A binder for this site on the Oceanospirillaceae 4a-hydroxytetrahydrobiopterin dehydratase had several kinds of chemistry to satisfy at once: a strand edge offering backbone hydrogen bonds, a helix bearing both oily and charged side chains, and a rim of histidine and tryptophan.

Target sequence: MTDVLTEEELKSHLIRYPEWHRESVGGVACVRRIWIFDNFIDAFRFAGRVAELAEKYNHHPQLTVSWGELAVAWWSHDAGGVTQADLEMVALCDHLST

Starting minibinder, 66 residues: MDELSEEEFKEEVIRLYKMFASSPDPQTIIFKLAKDEFSEEFREFLEEQFEKYKDKFEVEFYDADN

Backbone model:
């Protein structure tokens, strides 16, 4: 039995998080946001802040760090999709940038 | 804006690895790096670290002019 959100539930939640989009990583549903920065160092430092949140709550995203860009993708591996725990991390990440 | 020295960057890379290595999740950290932003010596350091930590780190170096 899985606690993966249905597509309808996910769509409803994402209305509140307009920068986050439903995507796929390796065939598994995820939610993903890209932050834009002026350079590599700012993206790298923000990735460190996201990693600290991940460690604090023991729930880890896929991070992609490049020049001027950080991409963060959340999903729950054991569940095989996006769960409420992932949405909680979405909210925490959005709060970092405010 | 503060600049990271190569030593500070090395330390931060290791710190990030340790935070992800504590987790059984398959999520990783991917670095997509322009070669001309880093010295050859530092790129070699990063490749060595990422090979050592390849269960959680992936690195791609690219030419910004291509």
């Amino acid at each position: 039995m899985t606690d993966v959100l249905t597509e309808e539930e996910l769509k409803s939640h994402l209305i509140r998080y307009p920068e986050w989009h439903r995507e796929s990583v390796g065939g598994v549903a995820c939610v993903r946001r890209i932050w834009i920065f002026d350079n590599f160092i700012d993206a790298f430092r923000f990735a460190g802040r996201v990693a600290e949140l991940a460690e604090k709550y023991n729930h880890h995203p896929q991070l992609t760090v490049s020049w001027g860009e950080l991409a963060v993708a959340w999903w729950s591996h054991d569940a095989g999709g996006v769960t409420q725990a992932d949405l909680e991390m979405v909210a925490l990440c959005d709060h970092l940038s405010t | 804006m503060d600049e990271l020295s190569e030593e500070e960057f090395k330390e931060e890379v290791i710190r990030l690895y340790k935070m992800f290595a504590s987790s059984p999740d398959p999520q990783t950290i991917i670095f997509k790096l322009a070669k001309d932003e880093f010295s050859e010596e530092f790129r070699e350091f990063l490749e060595e670290q990422f090979e050592k930590y390849k269960d959680k780190f992936e690195v791609e170096f690219y030419d910004a002019d291509n």

Every structure and outcome here reflects a computed view of the interface rather than a laboratory measurement.

At the start, the binder's first helix lay against the target helix, and its first strand paired with target Leu63 and Val65. The loop between them reached target Trp75 and His77. Each round altered the working design, the best so far, and changes were carried forward only when predicted binding improved.

Round 1 tried M1K/F9I/S23L/F31W. Binder Phe9 on the helix and Phe31 on the strand both rested on target Phe40 and Phe44, while binder Ser23 met target His60. The variant was predicted to be far less able to bind. Ile9 shifted to target Ile41, and Trp31 lost target Phe40. Disruption of the aromatic cluster was a plausible cause, though no change was isolated.

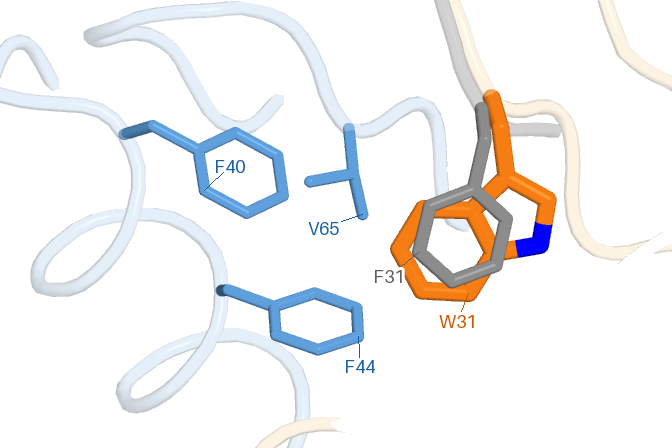
F31W beside target Phe40, Phe44 and Val65, with the old side chain gray, the new one orange and target residues blue. Only one of the repeated predictions is pictured each time, with dashes for its possible hydrogen bonds; only those that persist from model to model count as bonds in the text.

Round 2 made M1K/I30V. Binder Met1 grazed target Arg45, and Ile30 on the strand lay against target Gln62 and Thr64. Predicted binding was essentially unchanged. Val30 gave up target Gln62 but kept the backbone pairing, suggesting that the extra methyl group was dispensable.

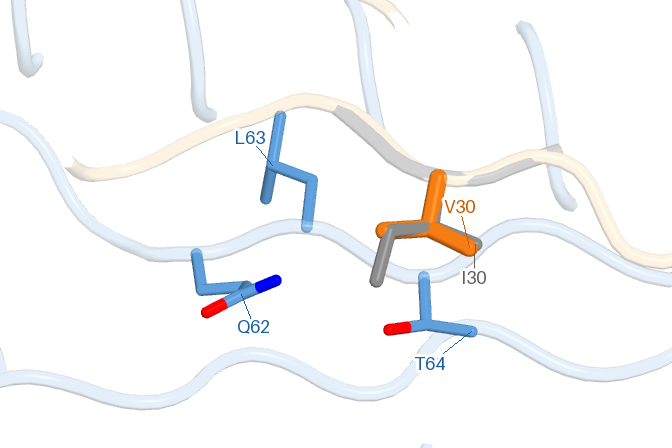
I30V with target Gln62, Leu63 and Thr64.

Round 3 placed F20L/S22N at the helix's end. Binder Phe20 nestled among target Ala51, His60, Pro61 and Leu63, and binder Ser22 hydrogen-bonded to target Glu55. The variant was modelled as the weaker binder. Leu20 only skimmed the surface and Asn22 found no lasting partner, so either the vacated space or the missing bond could have been responsible.

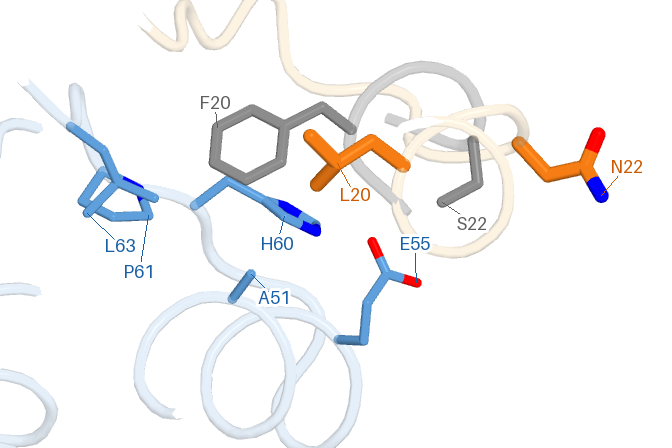
F20L/S22N among target Ala51, Glu55, His60, Pro61 and Leu63.

Round 4 combined E3G/M19I/F20Y/T28K. Next to binder Phe20, Met19 touched target Ala51, Glu52 and Glu55. In the binder's loops, Glu3 brushed target Arg45 and Thr28 hydrogen-bonded to target Gln62. Computed binding was enhanced, and this became the working design. Tyr20 kept a ring in place while adding a hydrogen bond to the backbone of target Pro61, and the backbone of binder Gly3 bonded to target Arg45. Either may have helped, but the credit belonged to the set.

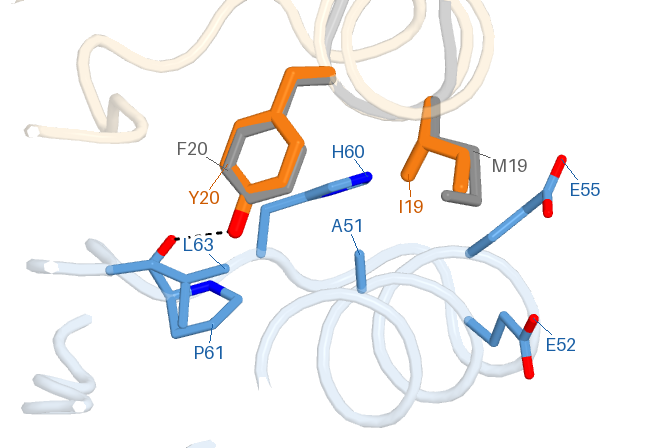
M19I/F20Y near target Ala51, Glu55, His60 and Pro61.

Round 5 tested D2E/K32F. Binder Asp2 lay loosely by target Ile41, while Lys32 on the strand contacted target Thr64 and paired with target Val65. The changes gave an equivalent binder in the prediction. Glu2 made no stable contact, and Phe32 leaned on target Ser66 with the pairing intact, which probably explained the tolerance.

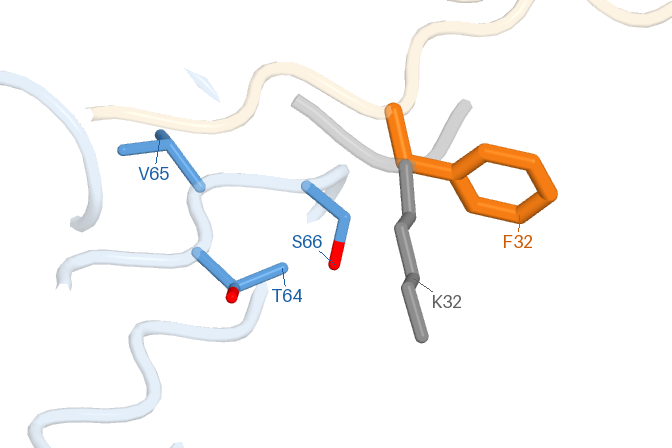
K32F along target Thr64, Val65 and Ser66.

Round 6 brought E12D/F31G. Binder Glu12, on the helix, touched target Phe44, and binder Phe31 covered target Phe40, Phe44 and Val65. The pair produced a predicted loss in binding. Asp12 gained a salt bridge to target Arg45, but Gly31 left almost no packing. Glycine has no side chain to bury and tends to destabilize strands, making it the likelier cause.

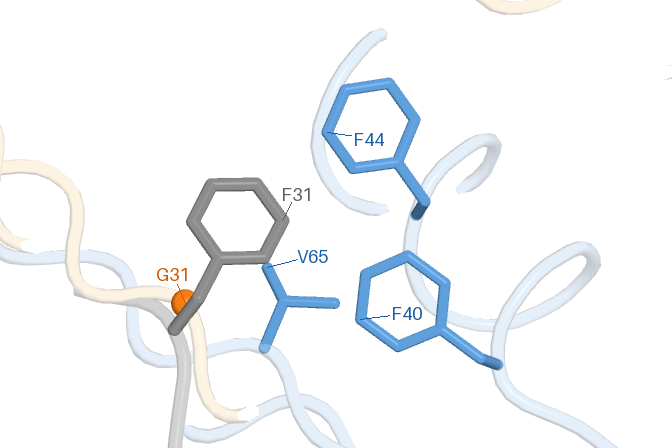
F31G facing target Phe40, Phe44 and Val65.

Round 7 introduced M1R/E12A/Q27E/K32E. Binder Gln27, in the connecting loop, fitted against target His60, Pro61, Gln62 and Trp75. Binder Met1, Glu12 and Lys32 touched target Phe40, Phe44 and Thr64, respectively. The variant was expected to bind less well. Arg1 disengaged, and Glu27 traded a hydrogen bond with the backbone of target Trp75 for one with target His77. The altered loop fit or the added acidic groups may have been costly.

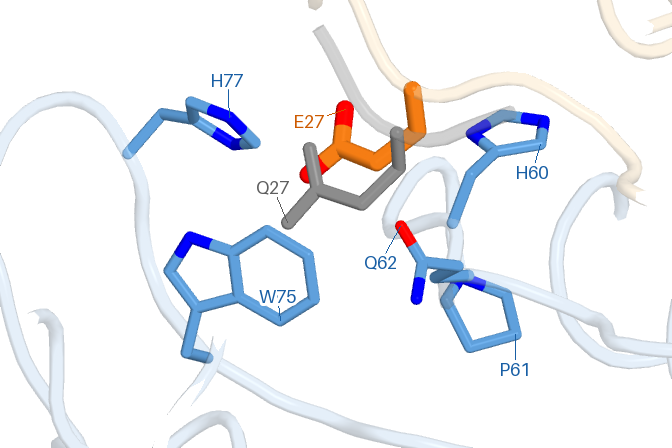
Q27E amid target His60, Pro61, Gln62, Trp75 and His77.

Round 8 tried Y20F/F31L, where binder Tyr20 bonded to target Pro61 and binder Phe31 sat in the aromatic cluster. Modelled binding stayed about level. Phe20 lost the hydrogen bond but touched target Ala51, and Leu31 still reached target Phe44 and Val65. Neither the hydroxyl at 20 nor the ring at 31 appeared essential.

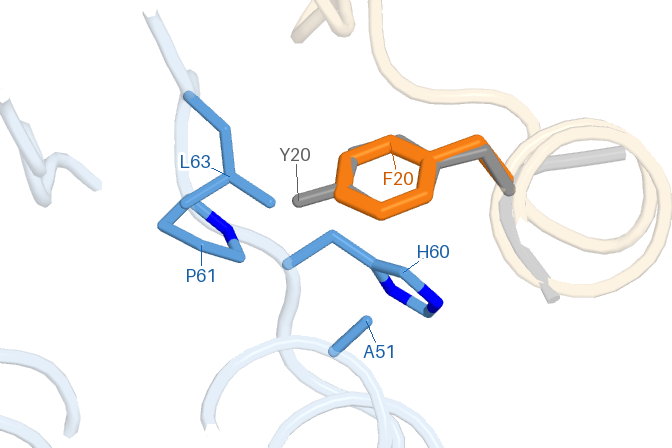
Y20F with target Ala51, His60, Pro61 and Leu63.

Round 9 made R15Q/K32D. Binder Arg15 formed a salt bridge from the helix to target Glu52, and binder Lys32 lay on target Thor64. The variant was the weaker binder in the prediction. Gln15 lost the bridge, while Asp32 kept the strand pairing. Making an already acidic binder more negative may have suited this acidic target poorly.

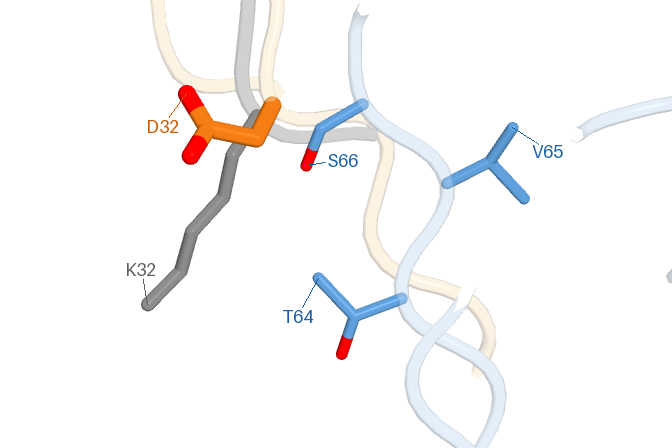
K32D beside target Thr64, Val65 and Ser66.

Round 10 combined F9Y/P26Y/K28R/F31L. Binder Phe9 and Phe31 shared target Phe40 and Phe44, while in the binder's loop Pro26 met target His77 and the Lys28 backbone bonded to target Gln62. Computed binding was sharply diminished. Both tyrosines retained the old partners, Arg28 lost that bond, and Leu31 lost target Phe40. These modest differences did not explain so large a drop.

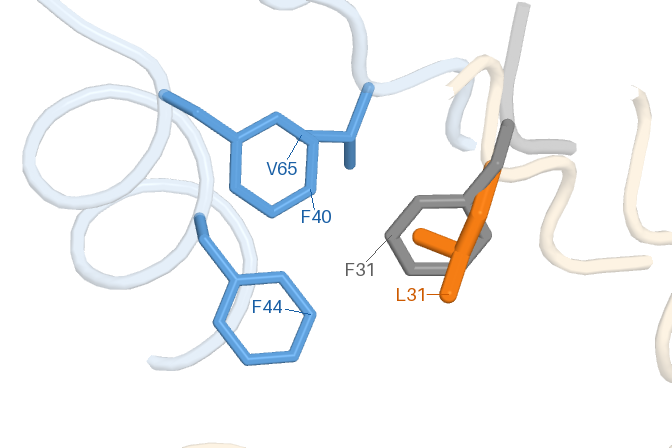
F31L against target Phe40, Phe44 and Val65.

Round 11 tested E12Y/F31M, at two binder positions touching target Phe44. The changes made a poorer predicted binder. Tyr12 added a hydrogen bond to target Arg45, but Met31 held only target Phe44. Unlike leucine, the flexible methionine missed target Val65, which may have mattered.

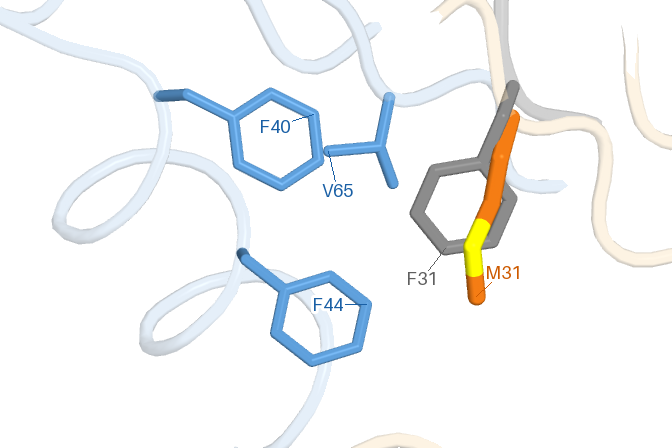
F31M near target Phe40, Phe44 and Val65.

Round 12 brought D2W/E12V. Binder Asp2 scarcely reached target Ile41, and binder Glu12 rested on target Phe44. There was no net change in predicted binding. Trp2 found target Phe40 and Trp67, and Val12 kept its partner. Binder Leu4, however, slipped off target Phe44, perhaps cancelling any gain.

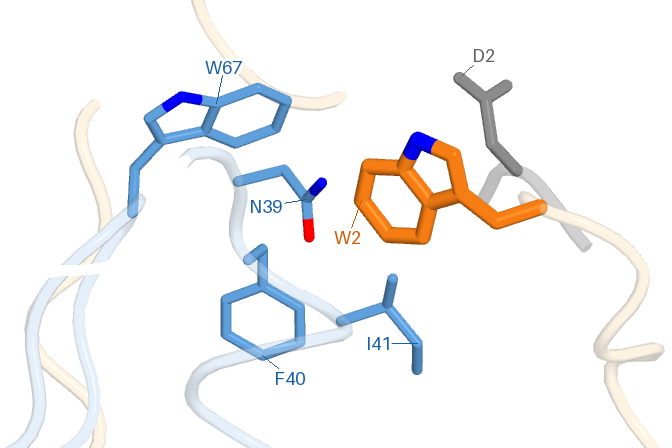
D2W with target Asn39, Phe40, Ile41 and Trp67.

Round 13 introduced L4M/E37L in the binder's loops, where Leu4 touched target Ile41 and Phe44, and Glu37 touched target Trp67. The variant was predicted to bind better and became the working design. Met4 kept both partners and extended to target Arg45, while Leu37 stayed on the tryptophan. Longer reach, or an oily group replacing a charge beside that ring, could have accounted for the gain.

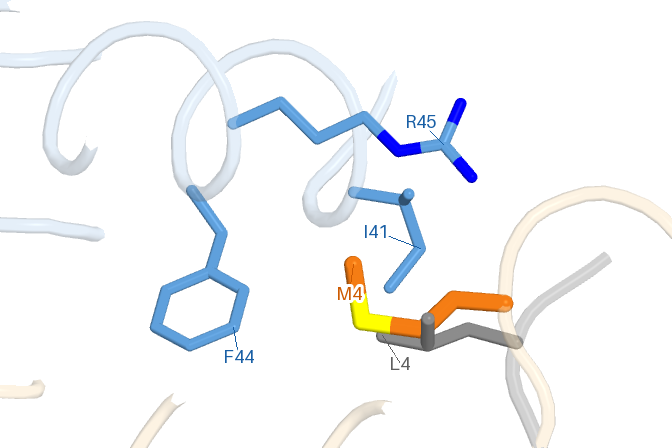
L4M beside target Ile41, Phe44 and Arg45.

Round 14 tried E12Q/V13I/Y20W/I29E. Binder Glu12 and, faintly, Val13 touched target Phe44, while binder Tyr20 and Ile29 flanked target Leu63. Predicted binding was greatly reduced. The binder could not be placed reliably, leaving its new contacts unknown. A charge in hydrophobic surroundings at 29 or an oversized ring at 20 was a reasonable suspect.

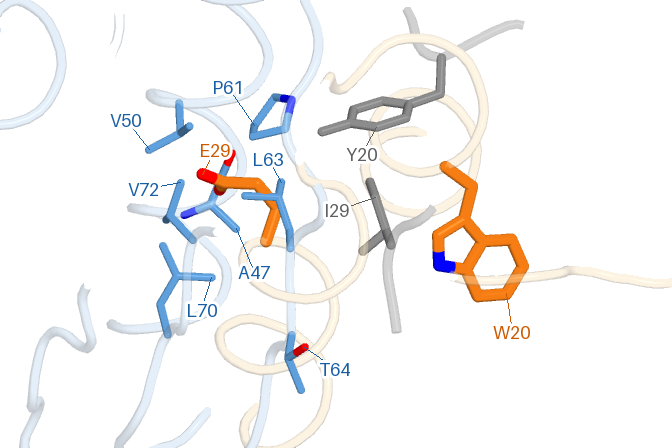
Y20W/I29E laid onto the earlier design's pose, near target Val50, Pro61, Leu63 and Val72.

Round 15 made M4A/Y20F. Binder Met4 spanned target Ile41, Phe44 and Arg45, and binder Tyr20 bonded to target Pro61. The variant was computed to be the weaker binder. Phe20 remained well packed, but Ala4 lost its hold. Since Y20F had been tolerated in round 8, shortening residue 4 seemed the likelier cause.

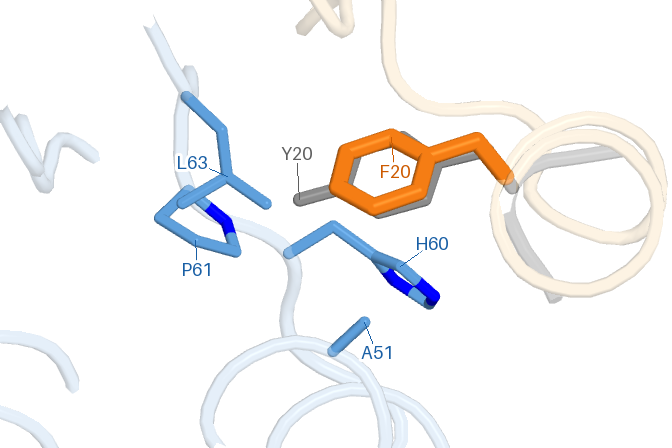
Y20F among target Ala51, His60, Pro61 and Leu63.

Round 16 combined Y20F/S23R/D25A/I30V. Binder Tyr20 and Ser23 touched target His60, binder Asp25 met target His77 near the like-charged Asp78, and binder Ile30 lay on target Gln62 and Thr64. Modelled binding was severely diminished, and no trustworthy arrangement emerged. Earlier tolerance of Y20F and I30V pointed tentatively to the two loop changes.

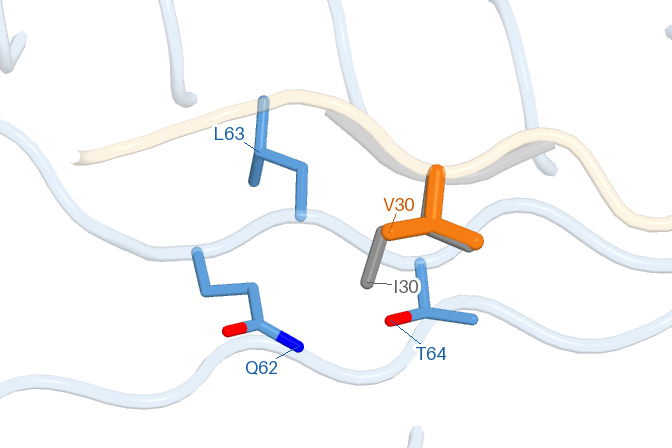
I30V alongside target Gln62, Leu63 and Thr64.

Round 17 tested F31L/K32I on the strand. Binder Phe31 by then touched target Phe44 and Val65, and binder Lys32 touched target Thor64. The changes made a better predicted binder and were carried forward. Leu31 kept both contacts, and Ile32 settled against target Ser66. Beta-branched residues favor strands, so isoleucine may have steadied the pairing, although it was never tested alone.

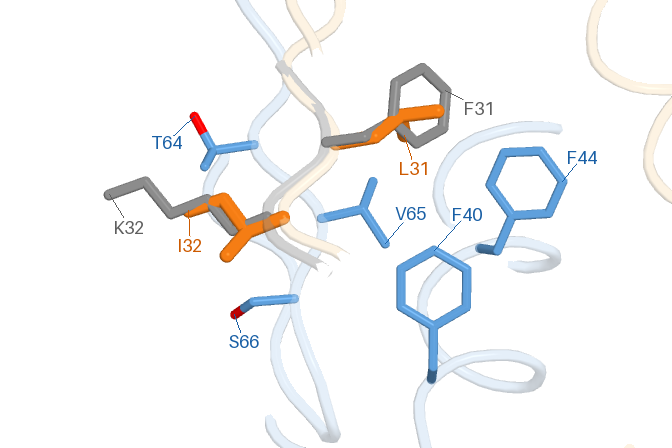
F31L/K32I with target Phe40, Phe44, Thr64, Val65 and Ser66.

Round 18 brought Q27V/E47T. Binder Gln27 hydrogen-bonded to the backbone of target Trp75, whereas Glu47, on the binder's second helix, had no regular target partner. The pair produced a loss in predicted binding. Val27 lacked that bond, and both it and binder Lys28 let go of target Gln62, suggesting that glutamine's length and amide mattered.

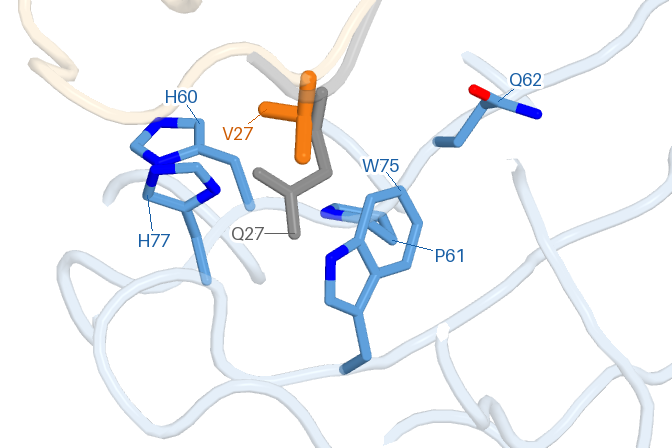
Q27V amid target His60, Pro61, Gln62, Trp75 and His77.

The best design overall came from round 17. It carried E3G/L4M/M19I/F20Y/T28K/F31L/K32I/E37L and was predicted to bind far better than the start, with a confidently modelled interface.

Final sequence: MDGMSEEEFKEEVIRLYKIYASSPDPQKIILILAKDLFSEEFREFLEEQFEKYKDKFEVEFYDADN

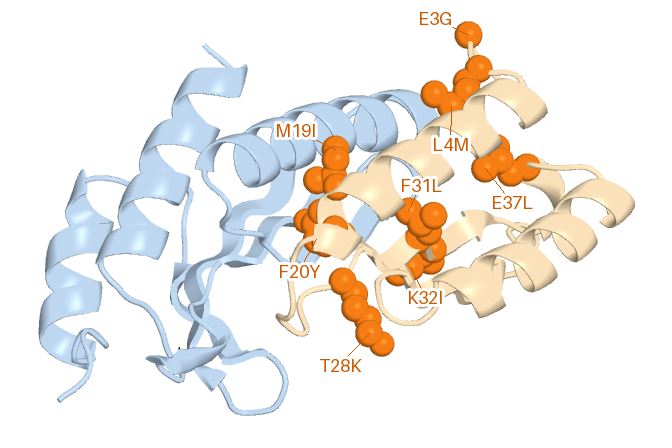
The whole final complex, with the target pale blue, the binder pale orange and side chains differing from the start as orange spheres.

For this target, the predictions favored backbone pairing from binder residues 28, 30 and 32 to target Leu63 and Val65, with hydrophobic side chains along the strand. They also favored covering target Phe40, Ile41 and Phe44 with a long nonpolar residue at binder position 4, phenylalanine at 9, and leucines at 16, 31, 33 and 37. Elsewhere on the binder, they preferred tyrosine or phenylalanine at 20, glutamine at 27, and arginine at 15 opposite target Glu52.

Because changes always came in groups, the warnings remained inferences. The predictions disfavored variants with alanine at binder position 4, replacements at 9, leucine or tryptophan at 20, bulky residues at 23, acids at 27, 29 or 32, and glycine, methionine or tryptophan at 31.